The target is the molybdopterin synthase sulfur carrier subunit from Thermoplasmata.

Target sequence: MKVKLRFYSAHREIVGTREMEIEIEEKATIKDVMRKLIERYPGLRELENSTLYSLNHKYAKGDEELKDGDELAIFPPVEGG

Starting minibinder sequence: PVDEYIEKFKKLFGDMDDEEREFWKEVERVMRKNVKKLEKLSPEARRKLLQKGSVVMINSLLGNKGAFEKEFEKLLDELLAEQ

Every structure and binding outcome here is a prediction from modeled complexes of the two proteins, not a measurement.

The binder's Glu20, in helix 2, forms salt bridges with the target's Arg12 and Arg18. Is Glu20Gln tolerated without loss of affinity?

No, predicted affinity falls, so the starting design remains the incumbent, the best so far. Gln20 finds no lasting contact, and the binder's Lys11 loses its backbone hydrogen bond to target Ser9. Glutamine has glutamate's length without its charge, which suggests that the arginines need a negative partner.

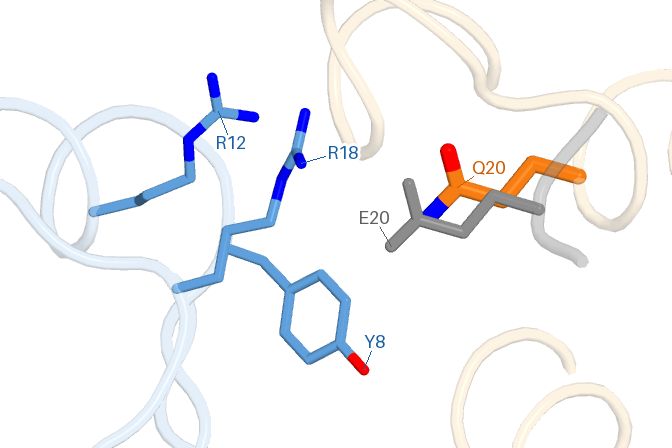
Glu20Gln is shown near target Tyr8, Arg12 and Arg18, with the old side chain gray, the new one orange and target residues blue. These views use one predicted model apiece and draw its polar contacts as dashes; the text goes by what most predictions agree on, which may be fewer bonds.

In binder helix 1, Lys8 rests against target Val78, while Phe13 lies on target Tyr8 and makes a backbone hydrogen bond to Arg12. Can you tell me whether Lys8Arg/Phe13Gln damages the interface?

Yes, binding is predicted to suffer, and the incumbent stays. Arg8 still reaches Val78 and Gln13 keeps the hydrogen bond, but the packing on Tyr8 is gone. That lost aromatic contact is the likelier cause, though neither mutation is tested alone.

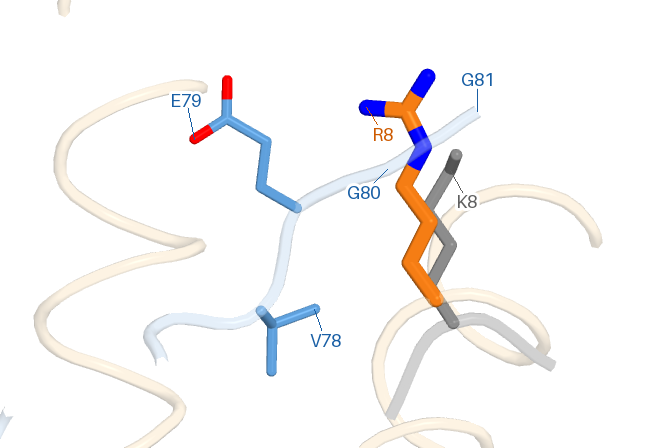
Lys8Arg is shown with target Val78, Glu79, Gly80 and Gly81.

The binder's Lys8 touches target Val78, and its Leu50, in helix 3, covers Val78 and Gly80 in the target's C-terminal tail. Does Lys8Ala/Leu50Asn show enhanced affinity over the incumbent?

Yes, predicted affinity is enhanced, and both mutations carry forward. Ala8 only grazes the tail. Asn50 still packs against Val78, adds a backbone-to-backbone hydrogen bond with it, and hydrogen bonds to the backbone of Gly80. The binder's Leu12 also gains contact with target Pro76. A glycine-rich tail offers mostly backbone, which plausibly suits an amide, but either mutation could account for the gain.

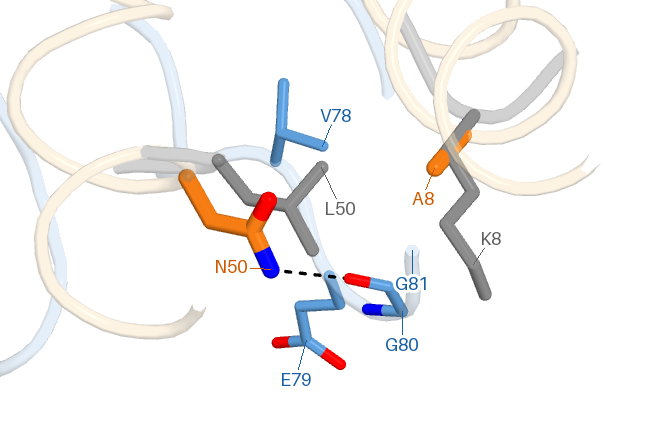
Leu50Asn and Lys8Ala are shown with target Val78, Glu79, Gly80 and Gly81.

Asp17, in a binder loop, forms a salt bridge with target Arg18, and the binder's Glu20 pairs with both Arg12 and Arg18. Does Asp17Gln/Glu20Thr affect how the binder binds?

It seems to: predicted binding weakens sharply, and the variant is dropped. The model cannot place it reliably, so there are no new contacts to read. Both acids facing the arginines are gone, and the earlier result at position 20 makes that mutation a likely contributor.

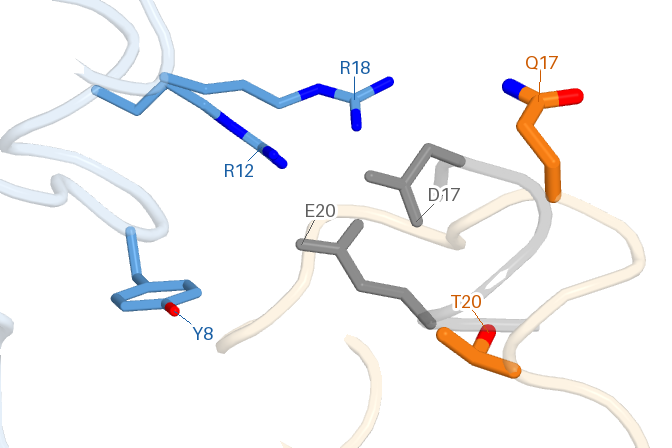
Glu20Thr and Asp17Gln are shown with target Tyr8, Arg12 and Arg18.

On the binder, Phe9 packs against target Val78, and Ser54 touches Phe75 and hydrogen bonds to the Val78 backbone. Binder Leu62 lies against target Arg6 and His57, with a backbone hydrogen bond to the latter. Is Phe9Leu/Ser54Ala/Leu62Lys a good or a bad idea for binding?

A bad one by prediction: binding drops steeply, no dependable arrangement emerges, and the incumbent stands. Lysine beside Arg6 could be repelled, and leucine may cover Val78 less well than a ring, but this variant cannot apportion blame.

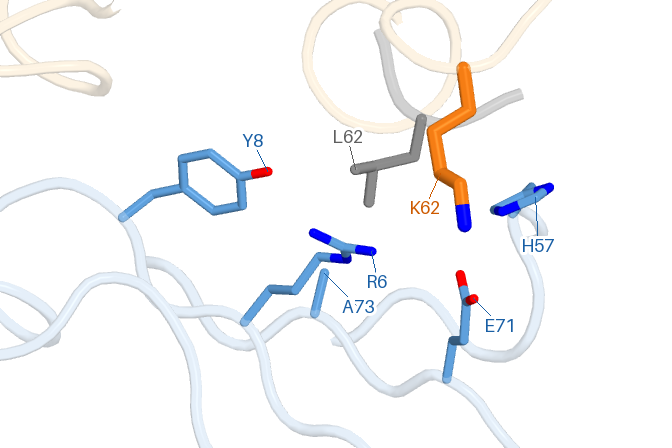
Leu62Lys is overlaid on the incumbent's pose, with target Arg6, Tyr8, His57, Glu71 and Ala73.

The ring of the binder's Phe9 sits against target Val78. Would you agree that Phe9Tyr makes a better binder than the incumbent?

No, it is predicted to bind worse, so phenylalanine stays. Tyr9 still meets Val78, and the contacts do not explain the loss. The added hydroxyl may be awkward in nonpolar surroundings.

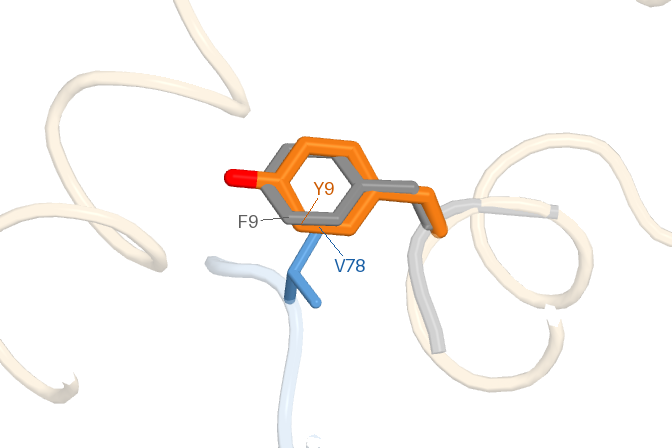
Phe9Tyr is shown with target Val78.

In binder helix 3, Arg46 has no persistent target contact, Leu62 engages target Arg6 and His57, and Gly63 just brushes His57. Is Arg46Tyr/Leu62Gln/Gly63Phe tolerated without loss of affinity?

No, much of the predicted affinity is lost, and the variant is set aside. Tyr46 makes no firm contact. Gln62 and Phe63 both touch His57, but position 62 loses Arg6 and its backbone hydrogen bond. Binder Phe13 also leaves target Tyr8, and binder Gln51 leaves target Leu52. The scattered losses suggest a shifted fit that cannot be pinned on one mutation.

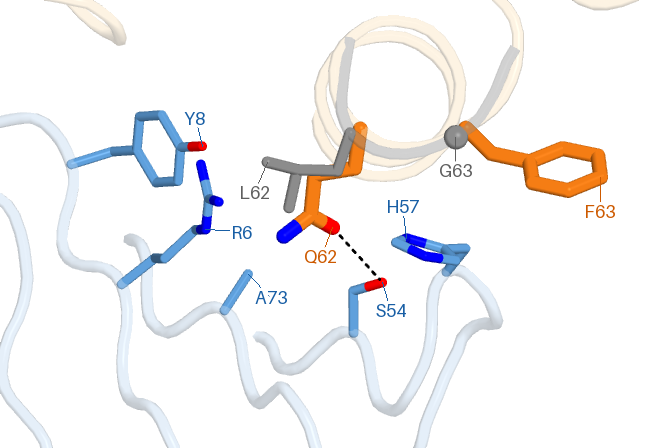
Leu62Gln and Gly63Phe are shown with target Arg6, Tyr8, Ser54, His57 and Ala73.

The binder's Ser54, in helix 3, touches target Phe75 and hydrogen bonds to the backbone of Val78. Can you tell me whether Ser54Ala on its own damages the interface?

No, it is predicted to benefit binding and becomes the incumbent. Ala54 gives up the hydrogen bond and nestles against Phe75 and Pro77, although binder Gln51 loses target Leu52. A methyl group probably suits these nonpolar rings better than a hydroxyl, and alanine also favors a helix. The earlier Phe9Leu/Ser54Ala/Leu62Lys loss therefore probably stems from its other mutations.

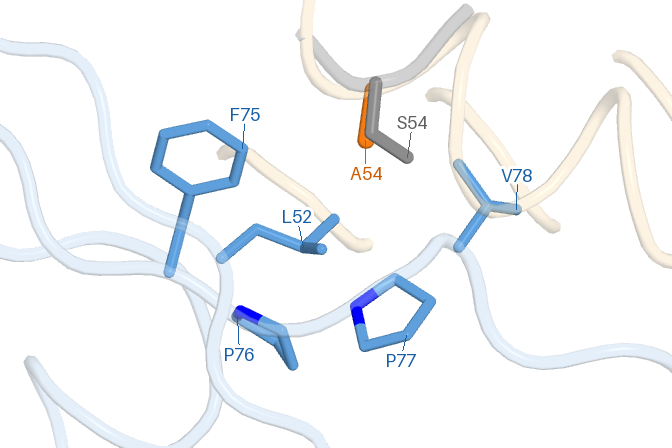
Ser54Ala is shown with target Leu52, Phe75, Pro76, Pro77 and Val78.

The binder's Gly63 makes only glancing contact with target His57. Does Gly63Lys show enhanced affinity over the incumbent?

No, predicted affinity is comparable, and glycine is kept. Lys63 leans on His57, while binder Leu62 loses its backbone hydrogen bond to that residue. The gain and loss may cancel.

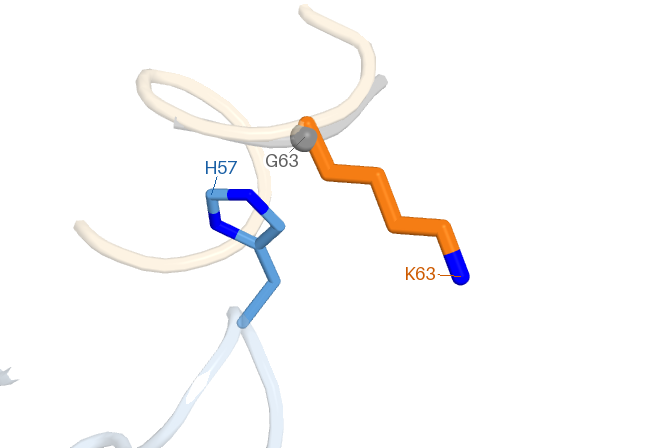
Gly63Lys is shown with target His57.

In the incumbent, the binder's loop residue Asp17 now hardly reaches target Arg18. Does Asp17Asn affect how the binder binds?

It seems to: predicted binding improves, and the mutation is carried forward. Asn17 settles against Arg18. With Glu20 already supplying a countercharge, a neutral side chain of aspartate's size may lie more comfortably here.

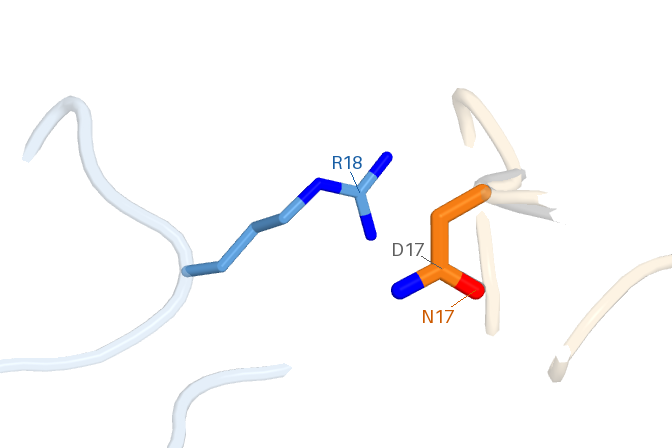
Asp17Asn is shown with target Arg18.

Met31, in binder helix 2, has no sustained contact with the target. Is Met31Phe a good or a bad idea for binding?

Neither, really. Predicted binding holds steady, and the incumbent is unchanged. Phe31 also stays clear of the target, which probably explains the indifference. A backbone hydrogen bond from binder Asp15 to target Arg12 disappears without evident cost.

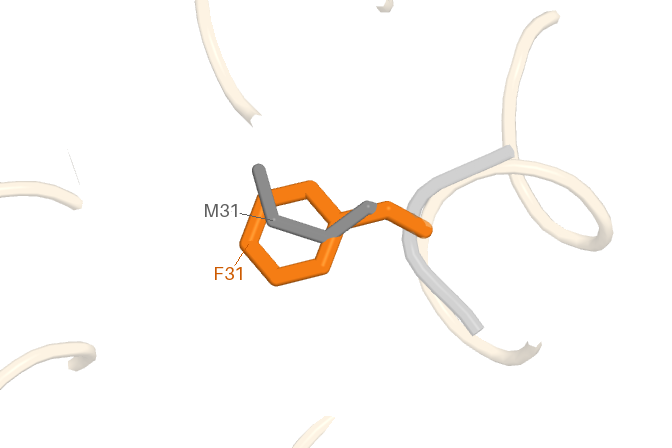
Met31Phe is shown with no target residue close enough to be drawn.

The binder's Ala54 rests on target Phe75. Would you agree that Ala54Ser makes a better binder than the incumbent?

No, it is predicted to bind worse, so alanine stays. Serine keeps the Phe75 contact and restores the hydrogen bond to Val78, while binder Asp15 loses its bond to target Arg12. Both directions of this swap favor alanine, suggesting that the hydrogen bond does not repay the cost of taking a hydroxyl out of water.

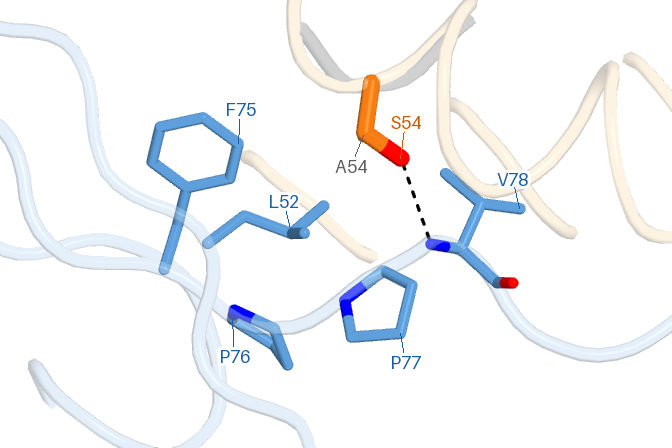
Ala54Ser is shown with target Leu52, Phe75, Pro76, Pro77 and Val78.

Binder Asn17 lies against target Arg18. In helix 3, binder Ile58 packs against target Tyr8 and Phe75, and binder Leu61 against Tyr8. Is Asn17Leu/Ile58Pro/Leu61Met tolerated without loss of affinity?

No, predicted affinity plunges, the model finds no trustworthy placement, and the variant is discarded. Proline is the chief suspect, since it disrupts helical hydrogen bonding and replaces a central hydrophobic side chain, but the other mutations may contribute.

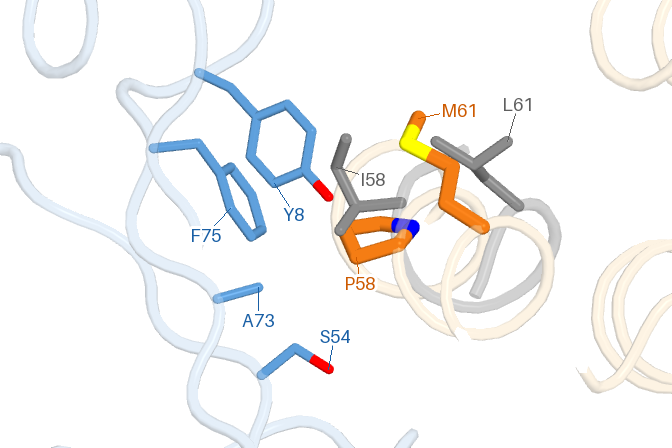
Ile58Pro and Leu61Met are shown with target Tyr8, Ser54, Ala73 and Phe75.

The binder's Leu12 pairs its backbone with target Ser9 and touches Phe75 and Pro76. Its Glu20 bridges target Arg12 and Arg18, and its Arg46 skims target Gly81. Can you tell me whether Leu12Met/Glu20Asp/Arg46His damages the interface?

Yes, binding is predicted to suffer greatly, and the incumbent stays. Met12 keeps Ser9 and Phe75 but loses Pro76, His46 only skims the tail, and Asp20 forms neither salt bridge. Binder Asp15, Asn17 and Asn59 also lose contacts with target Arg12, Arg18 and Lys58, respectively. Aspartate seems too short to reach the arginines, though its share of the loss is not isolated.

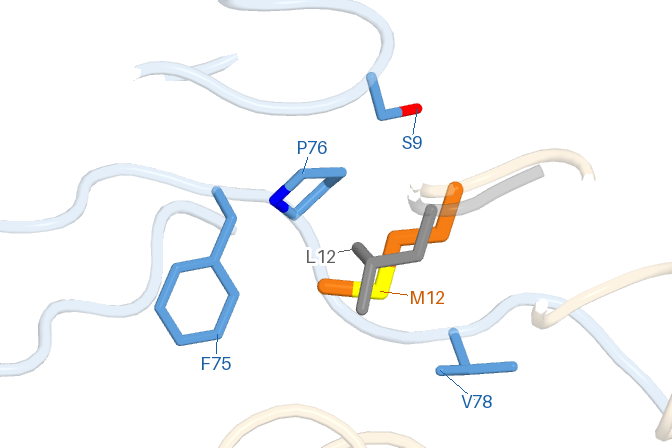
Leu12Met is shown with target Ser9, Phe75, Pro76 and Val78.

Binder Phe9 covers target Val78, and binder Phe13 contacts target Tyr8 and Arg12. In helix 3, binder Asn59 hydrogen bonds to the target's Ser54 and touches His57 and Lys58. Does Phe9Tyr/Phe13Arg/Asn59Tyr show enhanced affinity over the incumbent?

No, predicted affinity is greatly diminished, no reliable complex emerges, and nothing carries forward. Phe9Tyr is already unfavorable alone. Arg13 would bring positive charge near target Arg12, and tyrosine might crowd position 59, but those explanations are untested.

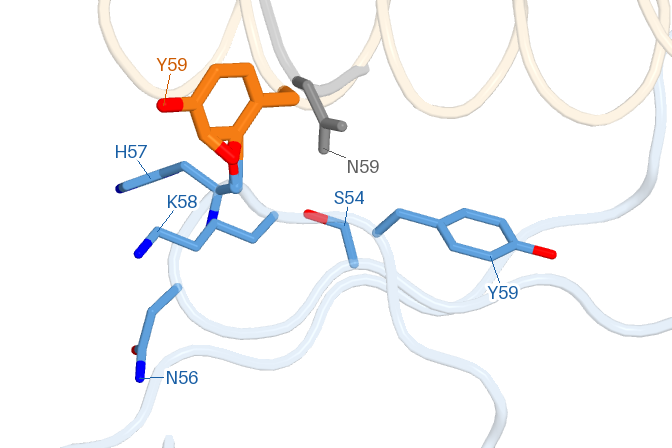
Asn59Tyr is shown with target Ser54, Asn56, His57, Lys58 and Tyr59.

The binder's Glu20 still holds target Arg12 and Arg18 through salt bridges. Does Glu20Asn affect how the binder binds?

It seems to: predicted binding weakens drastically, with no credible docked position, so glutamate stays. Asparagine lacks both the charge and the reach, and every replacement tried here is consistent with a need for both.

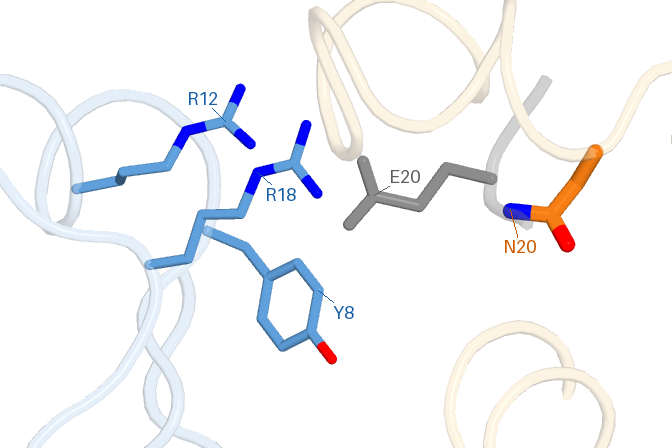
Glu20Asn is shown with target Tyr8, Arg12 and Arg18.

The binder's Glu4, in helix 1, and Ser42, in a loop, have no stable target contacts. Its Asn59 hydrogen bonds to target Ser54 and touches His57 and Lys58. Is Glu4Asp/Ser42Thr/Asn59Ala a good or a bad idea for binding?

A good one by prediction: affinity rises, and all three mutations are kept. Asp4 and Thr42 remain off the interface, and Ala59 retains only His57. Binder Gln51 regains target Leu52, while binder Leu12 loses target Phe75. The contacts give no clear explanation. Alanine may steady the helix or let it sit closer, but no mutation can be credited separately.

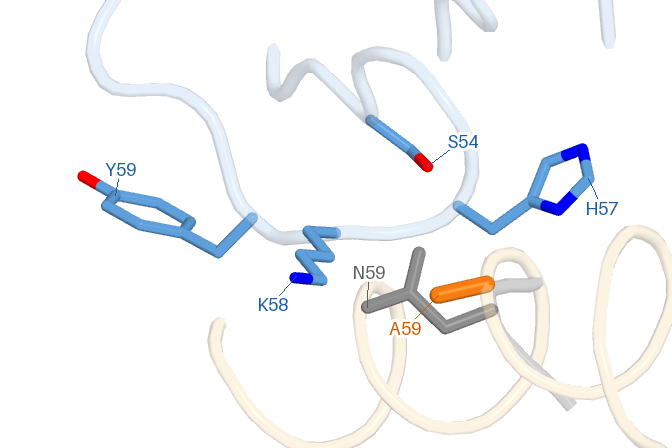
Asn59Ala is shown with target Ser54, His57, Lys58 and Tyr59.

This variant, Glu4Asp/Lys8Ala/Asp17Asn/Ser42Thr/Leu50Asn/Ser54Ala/Asn59Ala relative to the start, is the best overall. It is predicted to bind far better than the starting design, with a confidently modeled interface.

Final sequence: PVDDYIEAFKKLFGDMNDEEREFWKEVERVMRKNVKKLEKLTPEARRKLNQKGAVVMIASLLGNKGAFEKEFEKLLDELLAEQ

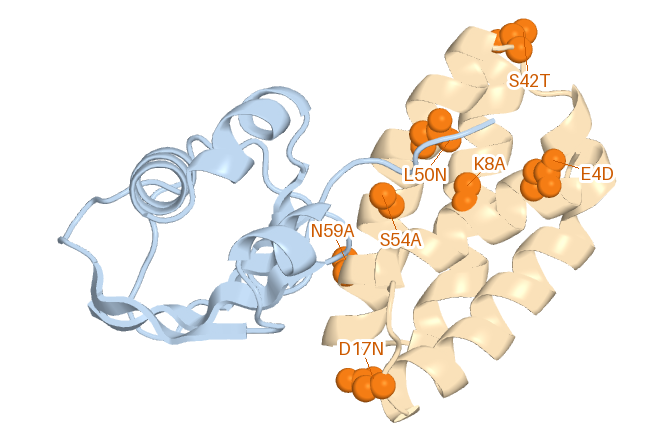
The final complex is shown with the target pale blue, the binder pale orange and side chains that differ from the start as orange spheres.

So what does this target want from a binder? The predictions favor a long, negatively charged glutamate at binder position 20, facing target Arg12 and Arg18, with a neutral asparagine nearby at 17. They favor a nonpolar face in which binder Phe9 meets target Val78, Phe13, Ile58 and Leu61 meet Tyr8, and Ala54, Val55 and Ile58 meet Phe75. Binder Leu12 pairs with the backbone of target Ser9, and binder Leu62 covers target Arg6 and His57. Asparagine at binder position 50 appears to suit the tail's backbone, and alanine fits at 8 and 59, though these gains come only in combination.

The predictions argue against neutralizing or shortening the binder's Glu20 and against adding a hydroxyl at position 9 or 54. Less directly, they discourage polar replacements for Phe13 or Leu62 and proline within helix 3.